The target was an MJ0042 family finger-like domain-containing protein from Cryptosporangium, or possibly one domain of it: MNSVDIEETDYAYVDGNAAAGPLQEVLAVEPTTVRGECSSCGRTSMLADTRVYLGGPGLVMRCRGCGSELMSLVSTPGVTRLDVSGISCLSFTTTDD

The starting design was an 88-residue minibinder: SNFYLLPKPSDHLFFWRKIEDEVYKGSKKASKKAVKLFRKFQKKYGLSKKELKELADFMRDYLLENDEDFREQGLEELWNEIVEEALN

Folding the sequences together gives this model.
């Protein structure tokens, strides 16, 4: 019996810069300057150092080190949802003028 | 709008990619698998027939607007047939 189911991680991915546009629409800061700590393995990543899986109006961002989900985002009519439960800490570069 | 939202964004991604892949295959076997995927998701998340249809219609409309191949291959009719069967 061959129970081959395609898992989400079997799909092609791109680097995390692909999430910059969608994230810019929901964040007040430039996404390329944000660092996130993976809740599963502790790796700290910048956007470019993550794997983004695109699909329809959504994306999933995974840790390059352990493969765990860092973020997921979906835009639906009237609502955009960002799940950050896979990140233990976000660090932002800020300037207080 | 009464659009139903799945509990997590990653559930939306998995739902979309699995069903879209089967629709693009276009075979009778793939269409039956797409019907089963819709029903599996309906049961997993406790969706009413109305909620399942709203979700499926959103996916179709997104593909029509954003996916030239979906439009050019005329997949809207197949999508509607699959959804109608899944709601049965």
């Amino acid at each position: 019996m061959n129970s081959v189911d395609i898992e989400e991680t079997d799909y092609a991915y791109v680097d995390g810069n692909a999430a910059a546009g969608p994230l810019q629409e929901v964040l007040a800061v430039e996404p390329t300057t944000v660092r996130g700590e993976c809740s599963s393995c502790g790796r700290t990543s910048m956007l470019a150092d993550t794997r983004v899986y695109l699909g329809g109006p959504g994306l999933v961002m995974r840790c390059r080190g352990c493969g765990s989900e860092l973020m997921s985002l979906v835009s639906t009519p009237g609502v955009t949802r960002l799940d950050v439960s896979g990140i233990s800490c976000l660090s932002f570069t800020t300037t207080d003028d | 709008s009464n659009f139903y939202l799945l509990p997590k964004p990653s559930d939306h991604l998995f739902f979309w990619r699995k069903i879209e892949d089967e629709v693009y295959k276009g075979s009778k076997k793939a269409s039956k698998k797409a019907v089963k995927l819709f029903r599996k998701f309906q049961k997993k998340y406790g969706l009413s027939k109305k909620e399942l249809k709203e979700l499926a219609d959103f996916m179709r409309d997104y593909l029509l607007e954003n996916d030239e191949d979906f439009r050019e291959q005329g997949l809207e009719e197949l999508w509607n047939e699959i959804v109608e069967e899944a709601l049965n």

None of these binders was ever made or assayed, so every structure and binding effect here is a prediction.

The site lay across several target strands and their adjoining loops. The binder's N-terminal loop ran alongside target R81, held by backbone hydrogen bonds. Its first helix set P9 and L13 against a largely nonpolar surface that included target L59, V60 and V74, then reached target Y11 with R17 and D21. Binder W16, F58 and Y62 gathered around target P57.

The first round changed L to N at position 13, in the first helix, where the leucine rested against target G55, L59 and V60. The result was a predicted loss. The variant could not be placed reliably on the target. Asparagine is close to leucine in size, but its amide needs hydrogen-bond partners, which this nonpolar patch probably could not supply.

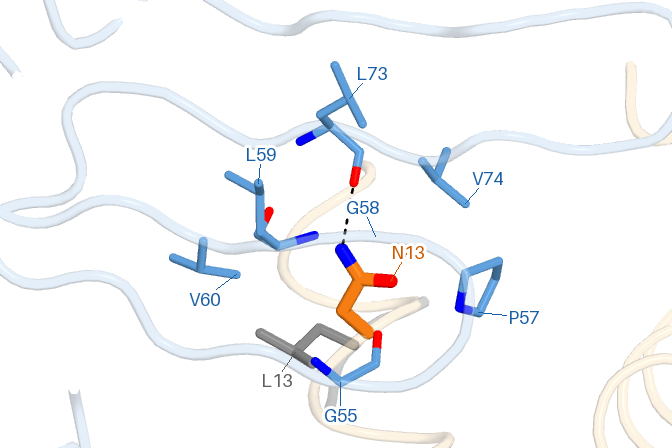
L to N at binder position 13, with the old side chain in gray, the new one in orange, and target residues including G55, L59, V60 and V74 in blue. Each close-up shows one of several predicted models, with close polar atoms joined by dashes; the text goes by what most predictions agree on, which may be fewer bonds.

Round two changed S to N at position 10. Near the start of the same helix, this serine hydrogen-bonded to target E69 and made a backbone hydrogen bond with target S72. This too brought a predicted loss. No dependable binding arrangement emerged, which suggested that being polar was not enough here and that serine's size or geometry mattered.

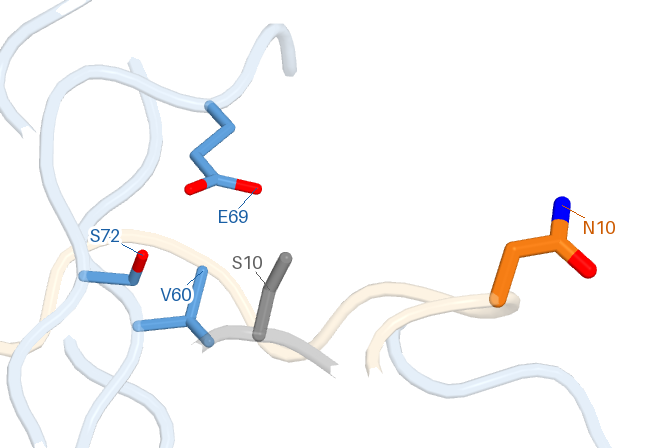
S to N at binder position 10, overlaid on the earlier design's pose beside target V60, E69 and S72.

Next came D to P at position 21, farther along the helix, where the aspartate lay against target Y11 and hydrogen-bonded to it. Predicted binding was essentially unchanged, and the starting design remained the current lead. Proline gave up the contact with target Y11, while binder S1 and F3 found new contacts and binder L5 and F58 shed some. These shifts may have offset one another.

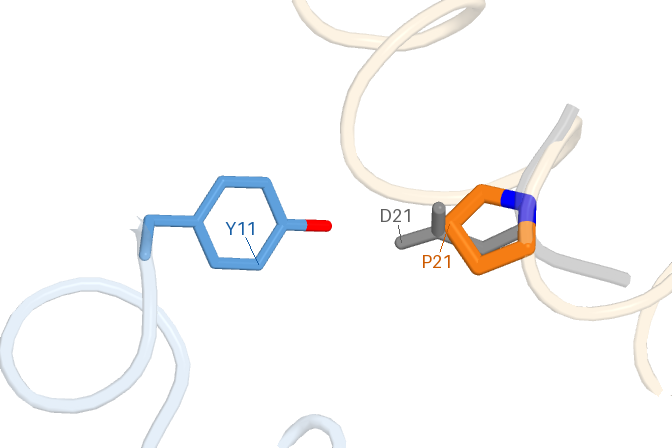
D to P at binder position 21, beside target Y11.

Round four tried L to G at position 13, replacing the leucine that met target G55, L59 and V60. A predicted loss followed, and the binder's placement became uncertain. Glycine has no side chain to cover that surface and tends to loosen a helix, so either effect could have contributed.

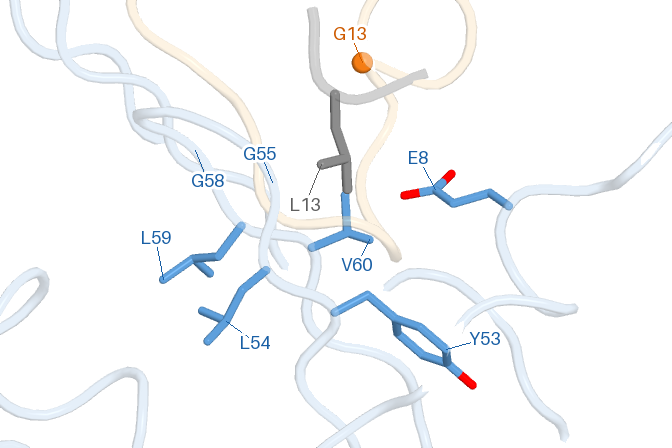
L to G at binder position 13, overlaid on the earlier design's pose near target G55, G58, L59 and V60.

In round five, the same leucine on the same patch was edited again, L to S at position 13. It was another predicted loss, again without a trustworthy model of the complex. Asparagine, glycine and serine all lack leucine's hydrophobic bulk and favor helices less, so the simplest reading was that this position needed a substantial nonpolar side chain on a firm helix.

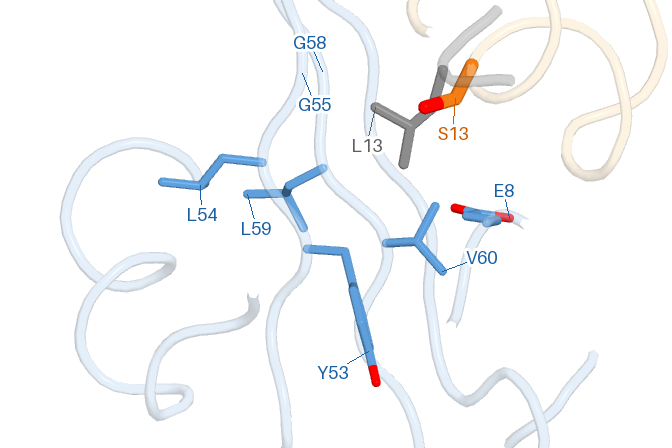
L to S at binder position 13, overlaid on the earlier design's pose near target G55, G58, L59 and V60.

Round six changed P to I at position 7, in the N-terminal loop, where the proline made a backbone hydrogen bond with target R81. The predicted gain was large, and this variant became the current lead. Isoleucine kept the backbone bond while the loop's other contacts shifted. Binder N2 now bonded to the backbone of target P77, and binder Y4 settled against target T76 and P77. Meanwhile, binder F3 and L5 left target T76, and binder L6 lost its backbone bond to target R81. Isoleucine favors extended backbones, so it may have helped the loop lie along the target strand.

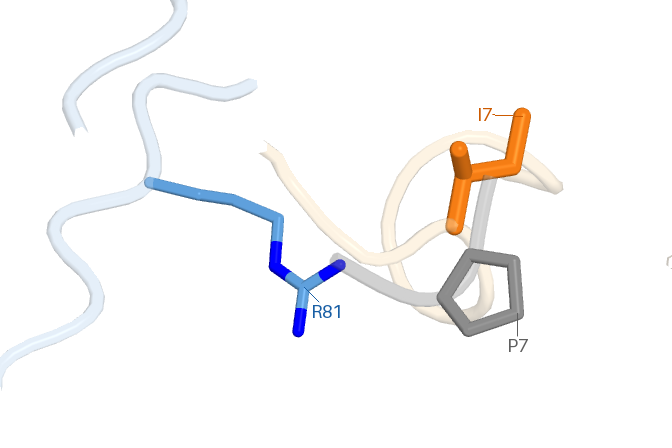
P to I at binder position 7, beside target R81.

Round seven paired L to F at position 5 with K to R at position 29. The leucine touched target V79 and made a backbone bond with target R81, while the lysine, in the second helix, had no lasting contact with the target. Together they gave a predicted loss. Phenylalanine kept leucine's contacts and arginine added none, so the contacts offered no explanation, and neither edit could be singled out.

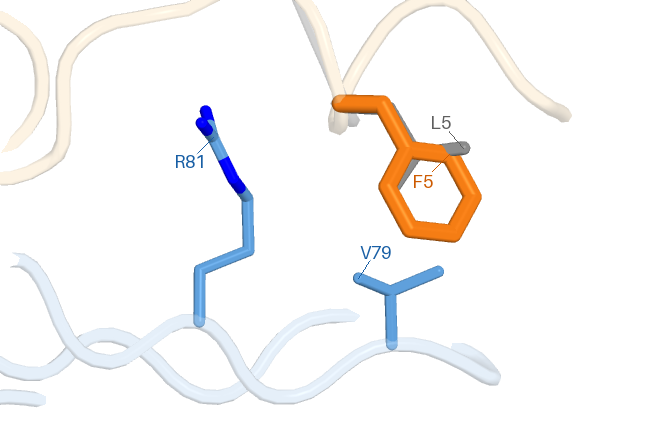
L to F at binder position 5, beside target V79 and R81.

Round eight took that same noncontacting lysine alone, with K to G at position 29. The prediction held about level, and the edit was not kept. Glycine did not engage the target either, suggesting that this side chain mattered little to the interface.

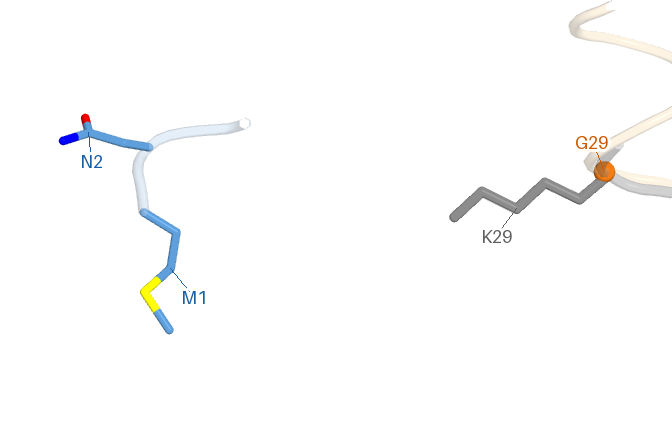
K to G at binder position 29, shown with target M1 and N2.

In round nine the edit was L to R at position 6, a loop residue that only grazed target R81. This produced a predicted gain and joined I7 in the current lead. The arginine also just grazed target R81, while contacts lapsed between binder L5 and target V79 and between binder P9 and target S72. Those changes did not explain the gain. Arginine may have suited an exposed position better, or complemented the target's overall negative charge.

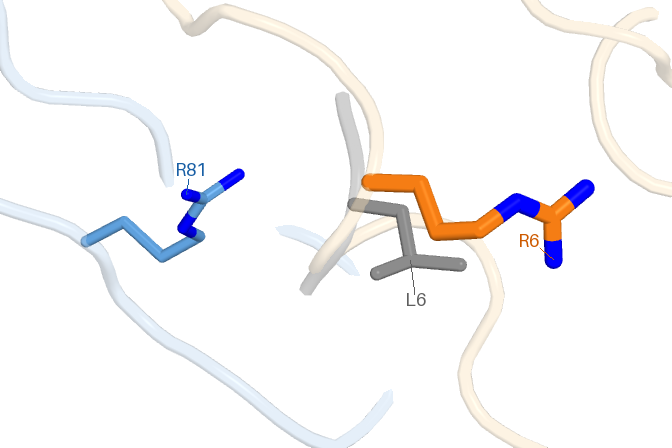
L to R at binder position 6, beside target R81.

Round ten changed S to V at position 10, where the serine still hydrogen-bonded to target E69. Against the current lead, it was a predicted loss. Valine leaned on target V60 and E69 but could not make the hydrogen bond. Contacts also shifted along the helix, with binder L13 trading target V74 for G55 and binder F14 trading target E7 for Y53. The added nonpolar contact apparently did not make up for the missing hydroxyl.

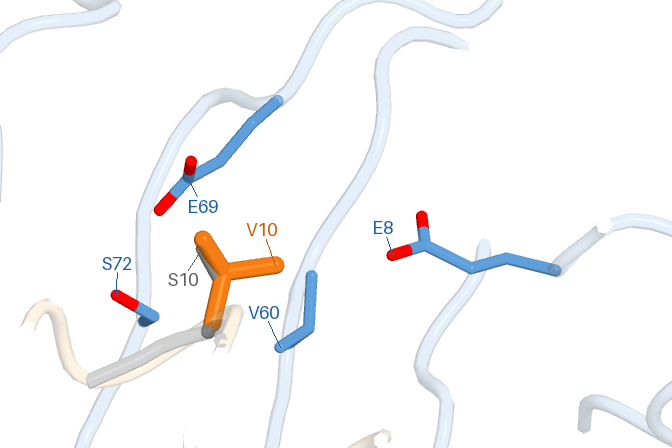
S to V at binder position 10, among target E8, V60, E69 and S72.

Round eleven combined K to Y at position 8 with D to E at position 21. The lysine lightly brushed target E69 and D83, and the aspartate both rested on and hydrogen-bonded to target Y11. The pair caused a large predicted loss. Tyrosine found no stable partner, and glutamate kept the hydrogen bond without the close packing. Removing a positive charge near acidic target residues was a plausible cause, but the two edits were not tried separately.

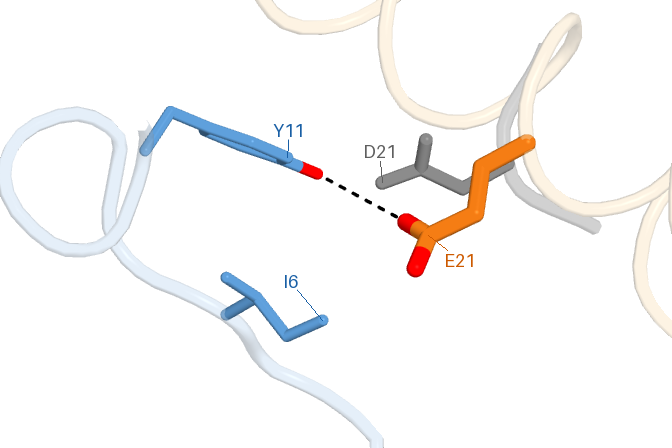
D to E at binder position 21, beside target I6 and Y11.

Round twelve tried F to N at position 14, in the first helix. In the current lead, this ring lay against target E7, E8 and Y11. The outcome was a predicted loss. Asparagine only skimmed target I6 and E8, probably because it was too small and polar to cover the surface that the ring had covered.

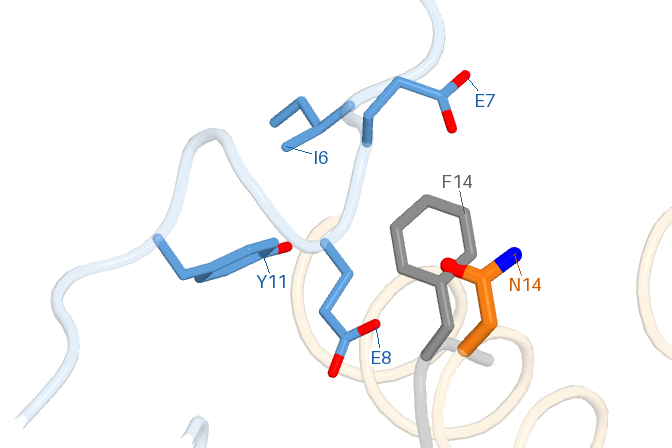
F to N at binder position 14, among target I6, E7, E8 and Y11.

Then came F to D at position 14, again replacing the ring that met target E7, E8 and Y11. It also registered a predicted loss. Aspartate held no persistent contact, binder R17 lost its bond to the backbone of target L54, and binder D21 let go of target Y11. Both edits at this position pointed to the value of a broad nonpolar side chain, and here repulsion from target E7 and E8 may have added to the cost.

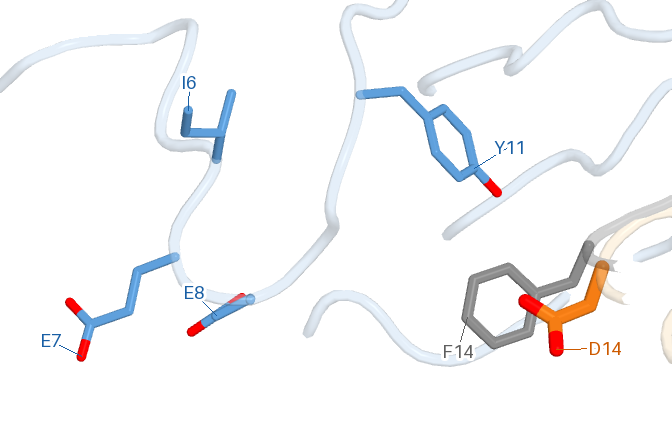
F to D at binder position 14, among target I6, E7, E8 and Y11.

Round fourteen changed I to Q at position 7, where the isoleucine made its backbone bond with target R81. A predicted loss resulted. Glutamine made the same bond, so the contacts did not account for the difference. Isoleucine's advantage seemed to go beyond simply replacing proline, perhaps reflecting its branched, hydrophobic shape.

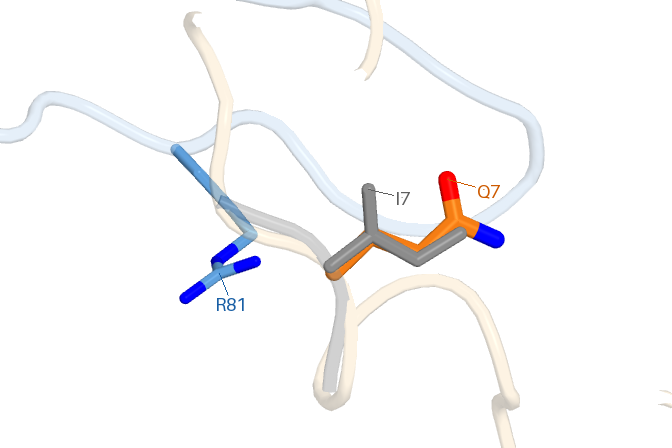
I to Q at binder position 7, beside target R81.

In round fifteen the edit was R to G at position 17. This helical arginine lay along target Y11 and hydrogen-bonded to the backbone of target L54. The change led to a predicted loss. Glycine made neither contact, and binder F14 came away from target E7, E8 and Y11, although binder P9 and S10 regained contact with target S72. The arginine probably helped seat this whole stretch of helix, which glycine may also have made more flexible.

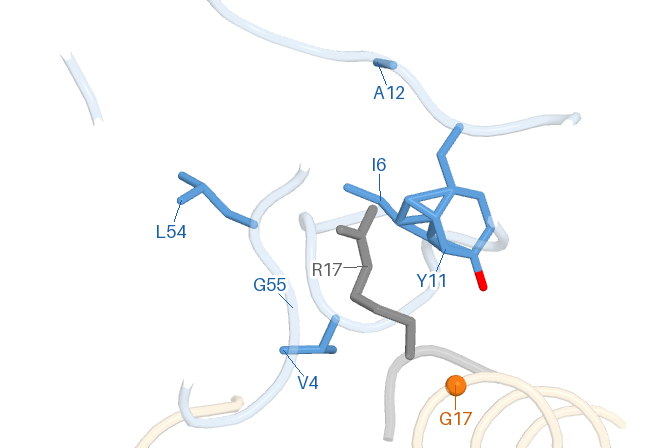
R to G at binder position 17, near target Y11, A12, L54 and G55.

Round sixteen tried S to Y at position 10, replacing the serine bonded to target E69. The variant showed a predicted loss. Tyrosine pressed against target V60 and E69 and formed a hydrogen bond with target R62, but the bond to E69 was gone, and binder F14 slipped off target Y11. Its hydroxyl likely sat too far from the backbone to do serine's job.

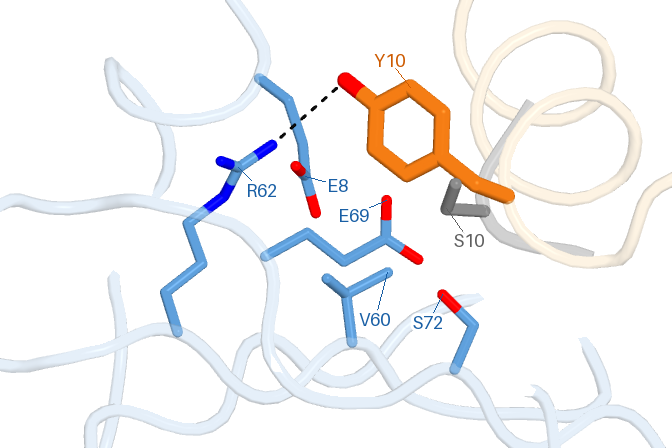
S to Y at binder position 10, near target V60, R62, E69 and S72.

Round seventeen changed that same partner of target E69, with S to M at position 10. Here the predicted loss was large, and the binder had no well-defined position on the target. Asparagine, valine, tyrosine and methionine had now all fallen short of serine, consistent with a spot that favored a small residue carrying a hydroxyl close to the backbone.

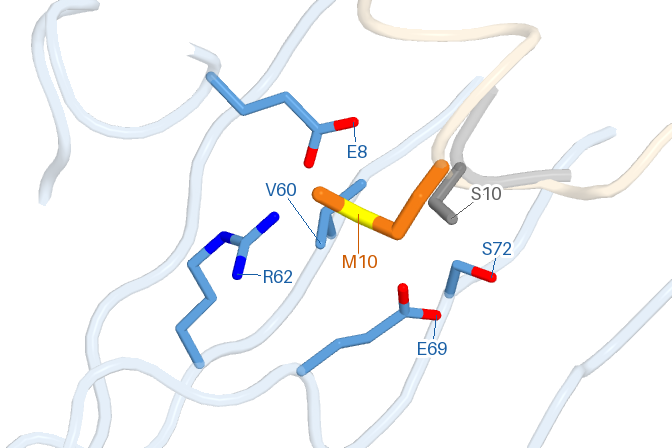
S to M at binder position 10, overlaid on the earlier design's pose near target V60, R62, E69 and S72.

Round eighteen joined H to L at position 12 with Y to W at position 62. The histidine, in the first helix, made glancing contact with target V74 and T76. The tyrosine, in the third helix, covered target G56 and P57 and hydrogen-bonded to the backbone of G56. The pair delivered a predicted gain, and both edits were kept. Leucine's contacts stayed just as light, tryptophan covered the same residues without the hydrogen bond, and binder P9 regained target S72. A broader ring over the target loop could have helped, as could a more hydrophobic, helix-favoring residue at position 12, but neither edit was tried alone.

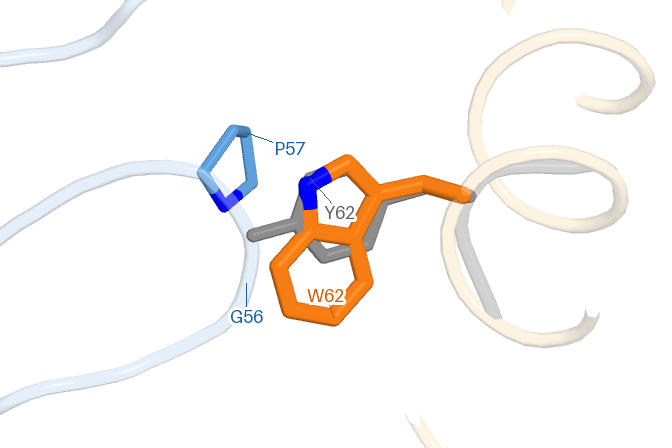
Y to W at binder position 62, beside target G56 and P57.

That variant was the best overall and a large predicted gain over the start. It carried L to R at position 6, P to I at position 7, H to L at position 12 and Y to W at position 62.

Its sequence was: SNFYLRIKPSDLLFFWRKIEDEVYKGSKKASKKAVKLFRKFQKKYGLSKKELKELADFMRDWLLENDEDFREQGLEELWNEIVEEALN

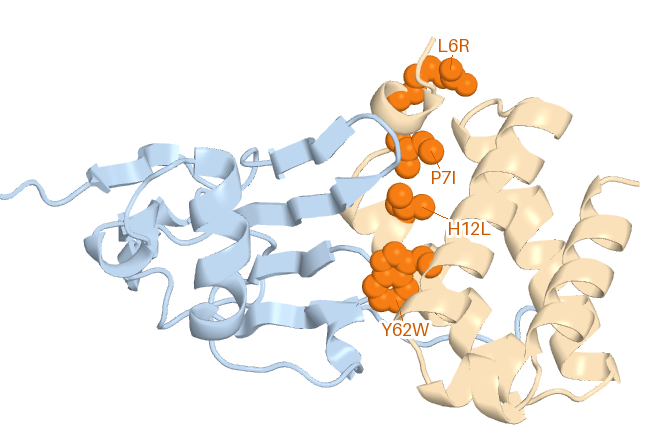
The whole final complex, with the target in pale blue, the binder in pale orange, and the side chains that differ from the start as orange spheres.

For this target, the predictions favored a binder loop that ran along target R81 on backbone hydrogen bonds, with isoleucine at position 7 and arginine at position 6. In the first helix, they favored a small serine at position 10 for target E69, a hydrophobic leucine at position 13 for the patch around target L59 and V74, an aromatic ring at position 14 against target E7, E8 and Y11, and an arginine at position 17 reaching the backbone of target L54. Leucine at position 12 and tryptophan at position 62 were favored as a pair. Binder P9, W16 and F58 also carried the modelled interface, though they were never varied, and binder K8 ended in a salt bridge with target E69.

Glycine at binder position 29 and proline at position 21 were tolerated without predicted benefit. The predictions argued against enlarging position 10, putting small or polar residues at positions 13 and 14, stripping the side chain from position 17, or placing proline or glutamine at position 7. They also disfavored binder F5 together with R29 and, strongly, binder Y8 together with E21.